Student: We start with a LuxR C-terminal-related transcriptional regulator from Citrobacter, possibly a single domain, and a nanobody against it.

Target: MSGNESVTVMDSQRYPKVTLNVSISPWVADVLNKKEYMVLEFLLIGFNVKTISDIQRGNIKTISSRKMSIYRKLSIISDTTLYRDLLEQNAIVLSKLDI

Nanobody: QVQLQESGGGLVQAGGSLRLSCAASGSTFRIYFMGWYRQAPGKEREQVAGISKSGVTEYADSVKGRFTISRDNDTVYLQMNSLKPEDTAVYYCAAVAQELSPGSPVKEYWGQGTQVTVSS

Folding the sequences together gives this model.
């Protein structure tokens, strides 16, 4: 499974560019506390624990603990399965963003 | 290029109030997070407050109950009440944002800072 699907040369100028938007389903706010929810938002951008702690000027161990709590509460197996696991639970929704 | 411009800093007596503003401008972009940070002389820069795209807020313990972050489109505000001399610092606005063009990364953008001085 590659995210680098090539576009056919003939059609590149006629196709609008489509960017996916990631929305967190409303029920997630009932499961995560506010601090965990914000960490999840950063994880969905693709930030790791180090980057999140730098942004928040926070303790890396605290951010890591919140990430572990998120993964437990939302049944996320690993970093590499983050999106798959969230989609399977309807915890996130993908939509198109016109550019 | 996303650019951030802070305003609203100045000199105020202890117990007073200030409202900082930070406007993001530039080409088309999406903001995922905006925050206020401060740095006093000889100290590390610390986060004061942050607000995510979904409106979730966070605050440093030292300012809870006194400071309020809010956001209106691409402008973030920091209402600072009950100011103390230890709040004296340069206040910086920062944003986690992405320019909406192909292949653009999510990046941190920083303002130049605005001085807040609280006299006793």
């Amino acid at each position: 499974m590659s995210g680098n699907e090539s576009v056919t040369v003939m059609d590149s100028q006629r196709y609008p560019k489509v960017t996916l938007n990631v929305s967190i389903s409303p029920w997630v706010a009932d499961v995560l506390n506010k601090k965990e929810y914000m960490v999840l938002e950063f994880l969905l951008i693709g930030f790791n624990v180090k980057t999140i702690s730098d942004i928040q000027r926070g303790n890396i161990k605290t951010i890591s603990s919140r990430k572990m709590s998120i993964y437990r509460k939302l049944s996320i197996i690993s970093d590499t399965t983050l999106y798959r696991d969230l989609l399977e639970q309807n915890a996130i929704v993908l939509s198109k963003l016109d550019i | 290029q996303v650019q951030l411009q802070e305003s609203g800093g100045g000199l105020v007596q202890a117990g007073g109030s200030l409202r900082l503003s930070c406007a993001a401008s530039g080409s088309t972009f999406r903001i995922y997070f905006m925050g206020w940070y401060r740095q006093a002389p000889g100290k590390e820069r610390e986060q004061v407050a942050g607000i995510s795209k979904s409106g979730v807020t966070e605050y440093a313990d030292s300012v809870k109950g006194r400071f309020t972050i809010s956001r209106d489109n691409d402008t973030v505000y920091l209402q600072m009440n009950s100011l103390k001399p230890e709040d004296t610092a340069v206040y910086y606005c920062a944003a986690v944002a992405q320019e909406l063009s192909p292949g653009s990364p999510v990046k941190e953008y920083w303002g130049q800072g605005t001085q807040v001085t609280v006299s006793s």

How does the nanobody sit?

Tutor: The structures and outcomes here are computed predictions, not measurements. Numbering runs sequentially along each chain, without an antibody scheme. The binder's CDR1 and CDR2 loops rest against target helices bearing Met38, Glu41, Phe42 and Ile45. CDR3 reaches the target's Lys17, Phe47 and Ile55, while the framework meets its Ile55 to Arg57. Each variant is compared with the template, the best design so far.

Student: What does Tyr32 to Ile do in CDR1?

Tutor: It is predicted to impair binding severely. The tyrosine lies against target Ile45, whereas the variant has no reliable pose. A short, branched chain may be a poor substitute for a broad ring.

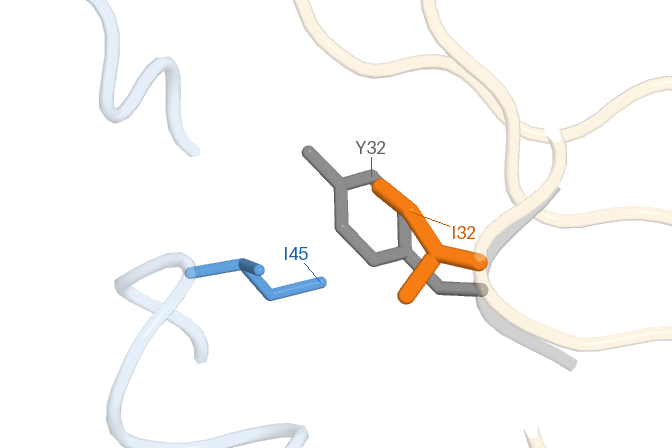
Tyr32 to Ile beside target Ile45, with the old side chain gray, the new one orange and the target's residues blue. Only one of the repeated predictions is pictured each time, with dashes for its possible hydrogen bonds; only those that persist from model to model count as bonds in the text.

Student: And its neighbor, Phe33 to Leu?

Tutor: Predicted binding is far weaker. Phe33 touches the target's Met38, Phe42 and Ile55, and with leucine no convincing complex emerges. Leucine is hydrophobic too, but probably cannot span that patch.

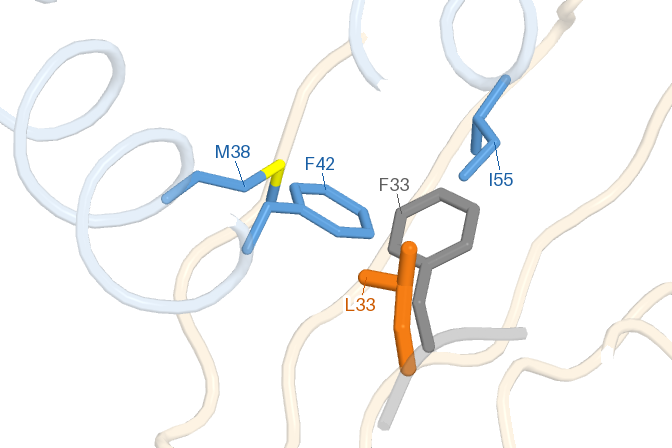
Phe33 to Leu, with target Met38, Phe42 and Ile55.

Student: What about Val56 to Leu in CDR2?

Tutor: This mutation is predicted to impair binding. Leucine keeps valine's contacts with target Lys34 and Tyr37 but loses Met38. The binder's Phe33 and Ser52 also leave that methionine, and its Ser54 loses a backbone hydrogen bond to target Glu41. The longer chain may nudge the loop away.

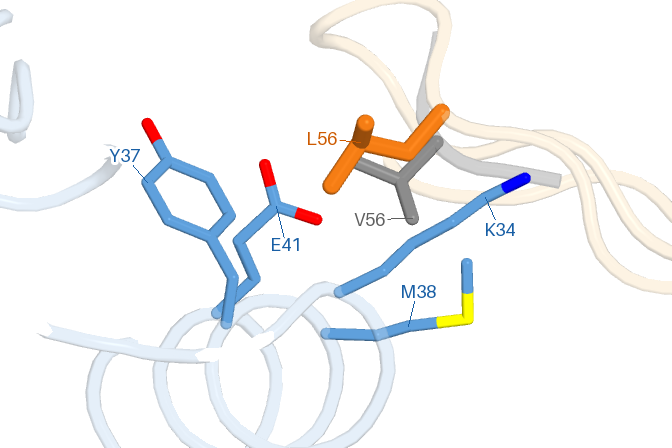
Val56 to Leu, with target Lys34, Tyr37, Met38 and Glu41.

Student: How does Leu100 to Pro fare in CDR3?

Tutor: It is predicted to improve binding and becomes the template. The contacts don't explain why: leucine only grazes target Ile99, proline has no consistent partner, and binder Ser54 loses its backbone hydrogen bond to target Glu41. Proline might stiffen the loop usefully.

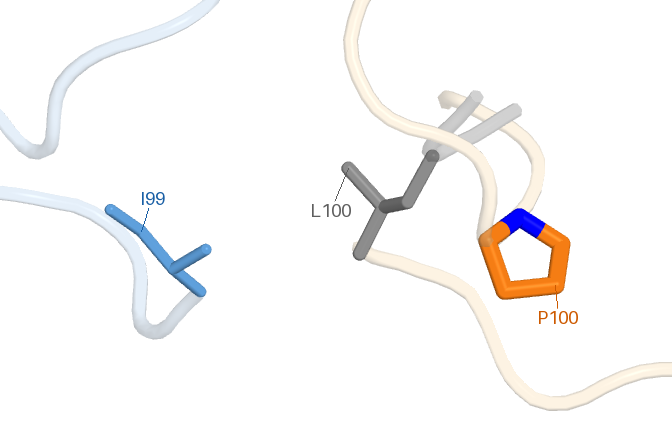
Leu100 to Pro near target Ile99.

Student: Suppose Tyr32 to Phe comes with Glu58 to Asp in CDR2?

Tutor: The pair improves predicted binding, so both carry forward. Phe32 keeps target Ile45 and adds Val18, fitting company for a nonpolar ring. Asp58 still touches target Met38, but trades a hydrogen bond to Gln56 for a salt bridge with Lys35. Either mutation could be responsible.

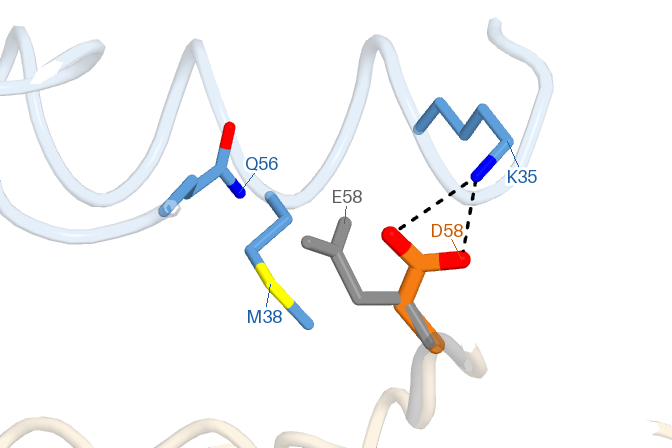
Glu58 to Asp, with target Lys35, Met38 and Gln56.

Student: What happens with Arg30 to Asn in CDR1 and Glu108 to Trp in CDR3?

Tutor: Together they are predicted to impair binding greatly. In the template, Arg30 hydrogen-bonds to target Asn21 and leans on Leu97, while Glu108 pairs with target Arg14 and touches Ile55. The variant's placement is uncertain, and the two effects cannot be separated.

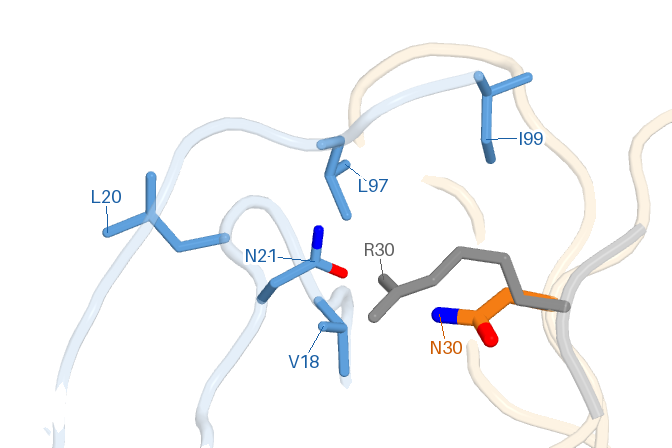
Arg30 to Asn, laid onto the template's pose, with target Val18, Leu20, Asn21, Leu97 and Ile99.

Student: And Arg30 to His, with Ser104 to Asn in CDR3?

Tutor: Binding is expected to weaken. His30 retains target Leu97 but loses the hydrogen bond to Asn21, which binder Lys53 picks up. Position 104 merely brushes the target either way. Arginine's reach may matter, although neither of its replacements comes alone.

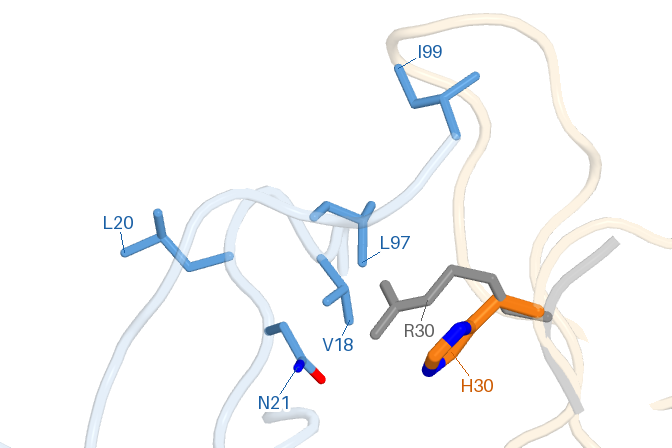
Arg30 to His, with target Val18, Leu20, Asn21, Leu97 and Ile99.

Student: What does Pro102 to Asn do in CDR3?

Tutor: It is predicted to impair binding. This proline has no lasting contact in the template, and asparagine only skims target Ile99. Yet binder Gln98 loses target Val18, and binder Val106 loses target Pro16, suggesting that the proline shapes the loop for its neighbors.

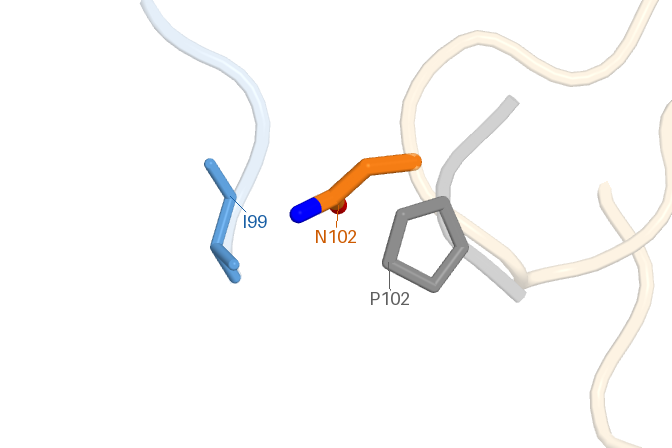
Pro102 to Asn near target Ile99.

Student: How about Phe32 to Met?

Tutor: The prediction is much weaker binding. Methionine touches the same target residues, Val18 and Ile45, but binder Phe33 loses target Ile55, which the framework's Tyr37 now presses against. Considering the isoleucine result too, I infer that a rigid ring here helps seat Phe33.

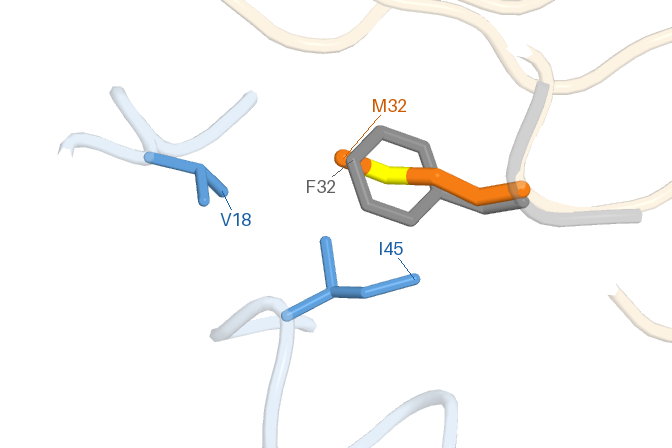
Phe32 to Met, with target Val18 and Ile45.

Student: And Phe32 to Ser, alongside Ser52 to Tyr in CDR2?

Tutor: These are predicted to impair binding heavily, leaving no dependable pose. One removes the ring lying on target Val18 and Ile45; the other puts bulk where a small hydroxyl bonds to target Glu41. Ring loss could suffice, so Tyr52's effect is unknown.

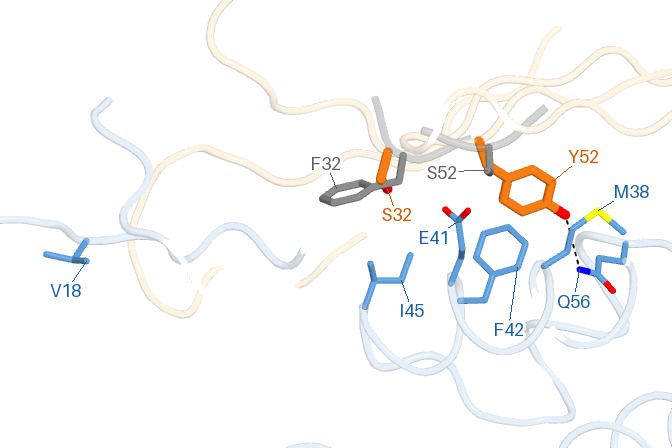
Ser52 to Tyr and Phe32 to Ser, with target Val18, Met38, Glu41, Phe42, Ile45 and Gln56.

Student: What comes of Pro100 to Arg?

Tutor: Arginine is predicted to improve binding, and this variant becomes the template. Where proline has no steady partner, it forms a salt bridge with target Asp98, hydrogen-bonds to the backbone of Asp98 and Ile99, and rests against Ile99. Binder Arg30 also gains a hydrogen bond to that Asp98 backbone, and binder Lys53 one to target Asn21. A long, positive side chain seems well suited to the target's acidic tail.

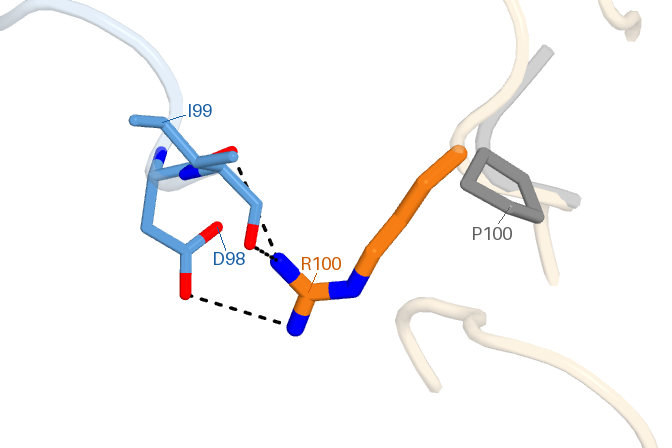
Pro100 to Arg, with target Asp98 and Ile99.

Student: What about Ser54 to Phe in CDR2, plus Ser104 to Trp?

Tutor: Predicted binding declines. Phe54 replaces a hydrogen bond to target Glu41 with packing against Ser23, Ile24, Tyr37 and Glu41, while Trp104 settles on target Lys17 and Ile99. The pose shifts: binder Phe29 and Arg30 find new contacts, but Arg30 loses target Leu97 and Asp98, and binder Phe32 loses target Val18. The added packing apparently fails to repay the displacement.

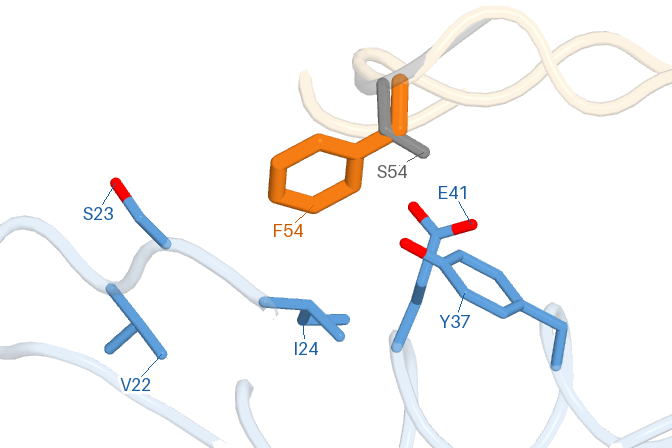
Ser54 to Phe, with target Val22, Ser23, Ile24, Tyr37 and Glu41.

Student: And Lys53 to Arg with Ser54 to Arg?

Tutor: Predicted binding is essentially unchanged, so the template stays. Arg53 keeps the hydrogen bond to target Asn21, both arginines reach the target's Val22 backbone, and Arg54 forms a salt bridge with Glu41. Position 54 can apparently hold a large polar residue, though the extra contacts bring no clear gain.

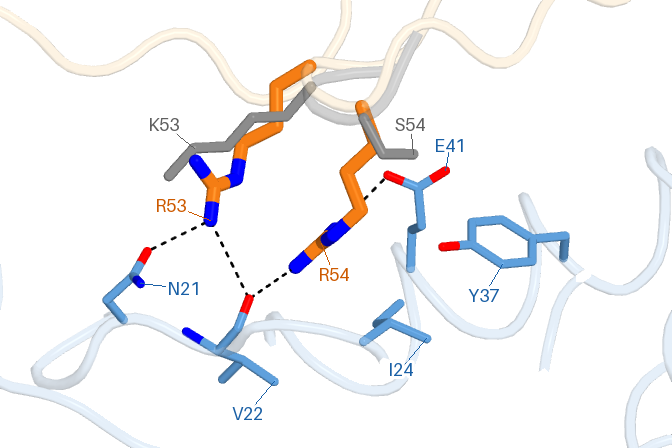
Ser54 to Arg and Lys53 to Arg, with target Asn21, Val22, Ile24, Tyr37 and Glu41.

Student: What does Glu108 to Leu do?

Tutor: It makes little difference to predicted binding, and is not kept. The salt bridge with target Arg14 disappears, leaving glancing contacts with Met10, Tyr15 and Ile55, and binder Arg30 loses its hydrogen bond to the target's Asp98 backbone. The bridge looks dispensable, so its loss alone is unlikely to explain the result with Asn30 and Trp108.

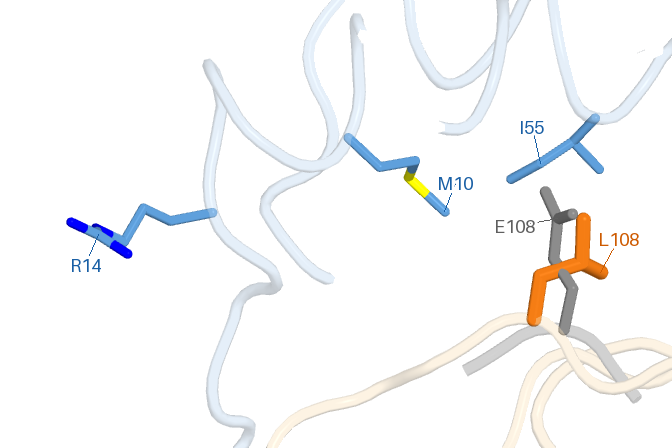
Glu108 to Leu, with target Met10, Arg14 and Ile55.

Student: How do Gly103 to Tyr and Lys107 to Glu fare in CDR3?

Tutor: They are predicted to impair binding. Glycine grazes target Lys17 and lysine lies against target Tyr15, but neither replacement holds a contact. The binder's Arg30 and Arg100 also lose hydrogen bonds to the target's tail, and Arg30 takes over target Asn21 from Lys53. Either mutation might reshape the loop.

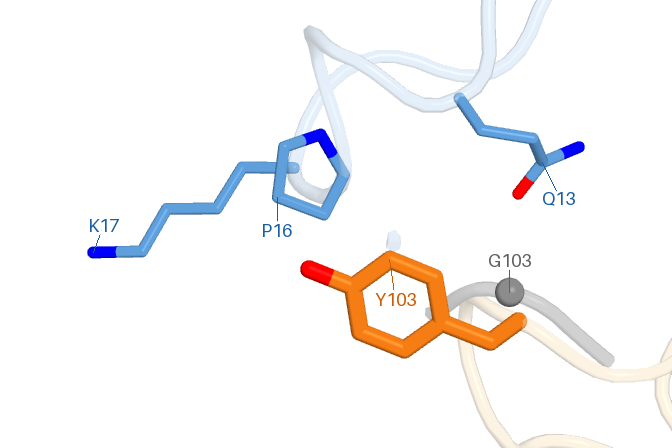
Gly103 to Tyr, with target Gln13, Pro16 and Lys17.

Student: And Val56 to Phe?

Tutor: Expected binding drops sharply. The ring touches target Lys34 and Tyr37 just as valine does, but binder Arg30 loses its hydrogen bond to target Asp98, and binder Glu108 its salt bridge. Those same losses are tolerated with Leu108, so contacts explain little. Since leucine also does worse at position 56, crowding is plausible.

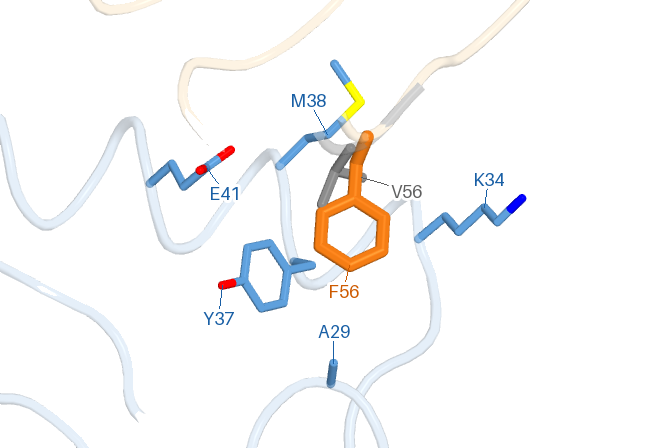
Val56 to Phe, with target Ala29, Lys34, Tyr37, Met38 and Glu41.

Student: Which design is best overall?

Tutor: The one carrying Tyr32 to Phe, Glu58 to Asp and Leu100 to Arg. It is predicted to bind far better than the start, with a confidently modelled interface.

Final design: QVQLQESGGGLVQAGGSLRLSCAASGSTFRIFFMGWYRQAPGKEREQVAGISKSGVTDYADSVKGRFTISRDNDTVYLQMNSLKPEDTAVYYCAAVAQERSPGSPVKEYWGQGTQVTVSS

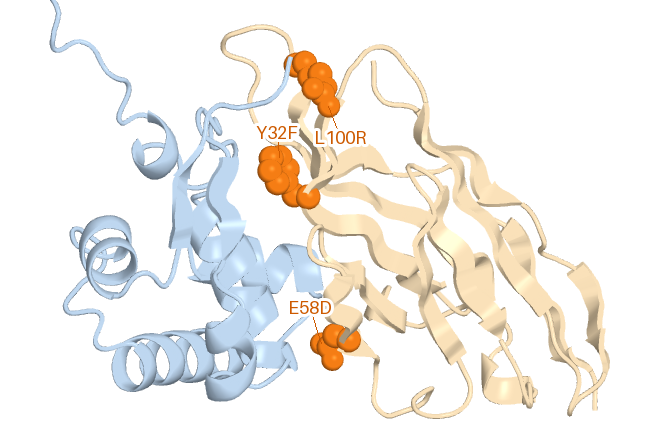
The final complex, with the target pale blue, the binder pale orange and side chains that differ from the start as orange spheres.

Student: So what does this target want from a binder?

Tutor: The predictions favor aromatic rings at binder positions 32 and 33, covering the target's hydrophobic Val18, Ile45, Met38, Phe42 and Ile55. They also favor a compact valine at 56, proline at 102 and arginine at 100, facing target Asp98. With less certainty, since their mutations come in pairs, they support arginine at 30, aspartate at 58 beside target Lys35, and polar residues at 52 and 54 facing target Glu41. Position 108 can do without its charge. They argue against replacing either ring with a nonaromatic chain, enlarging position 56, or adding bulk that displaces the existing interface.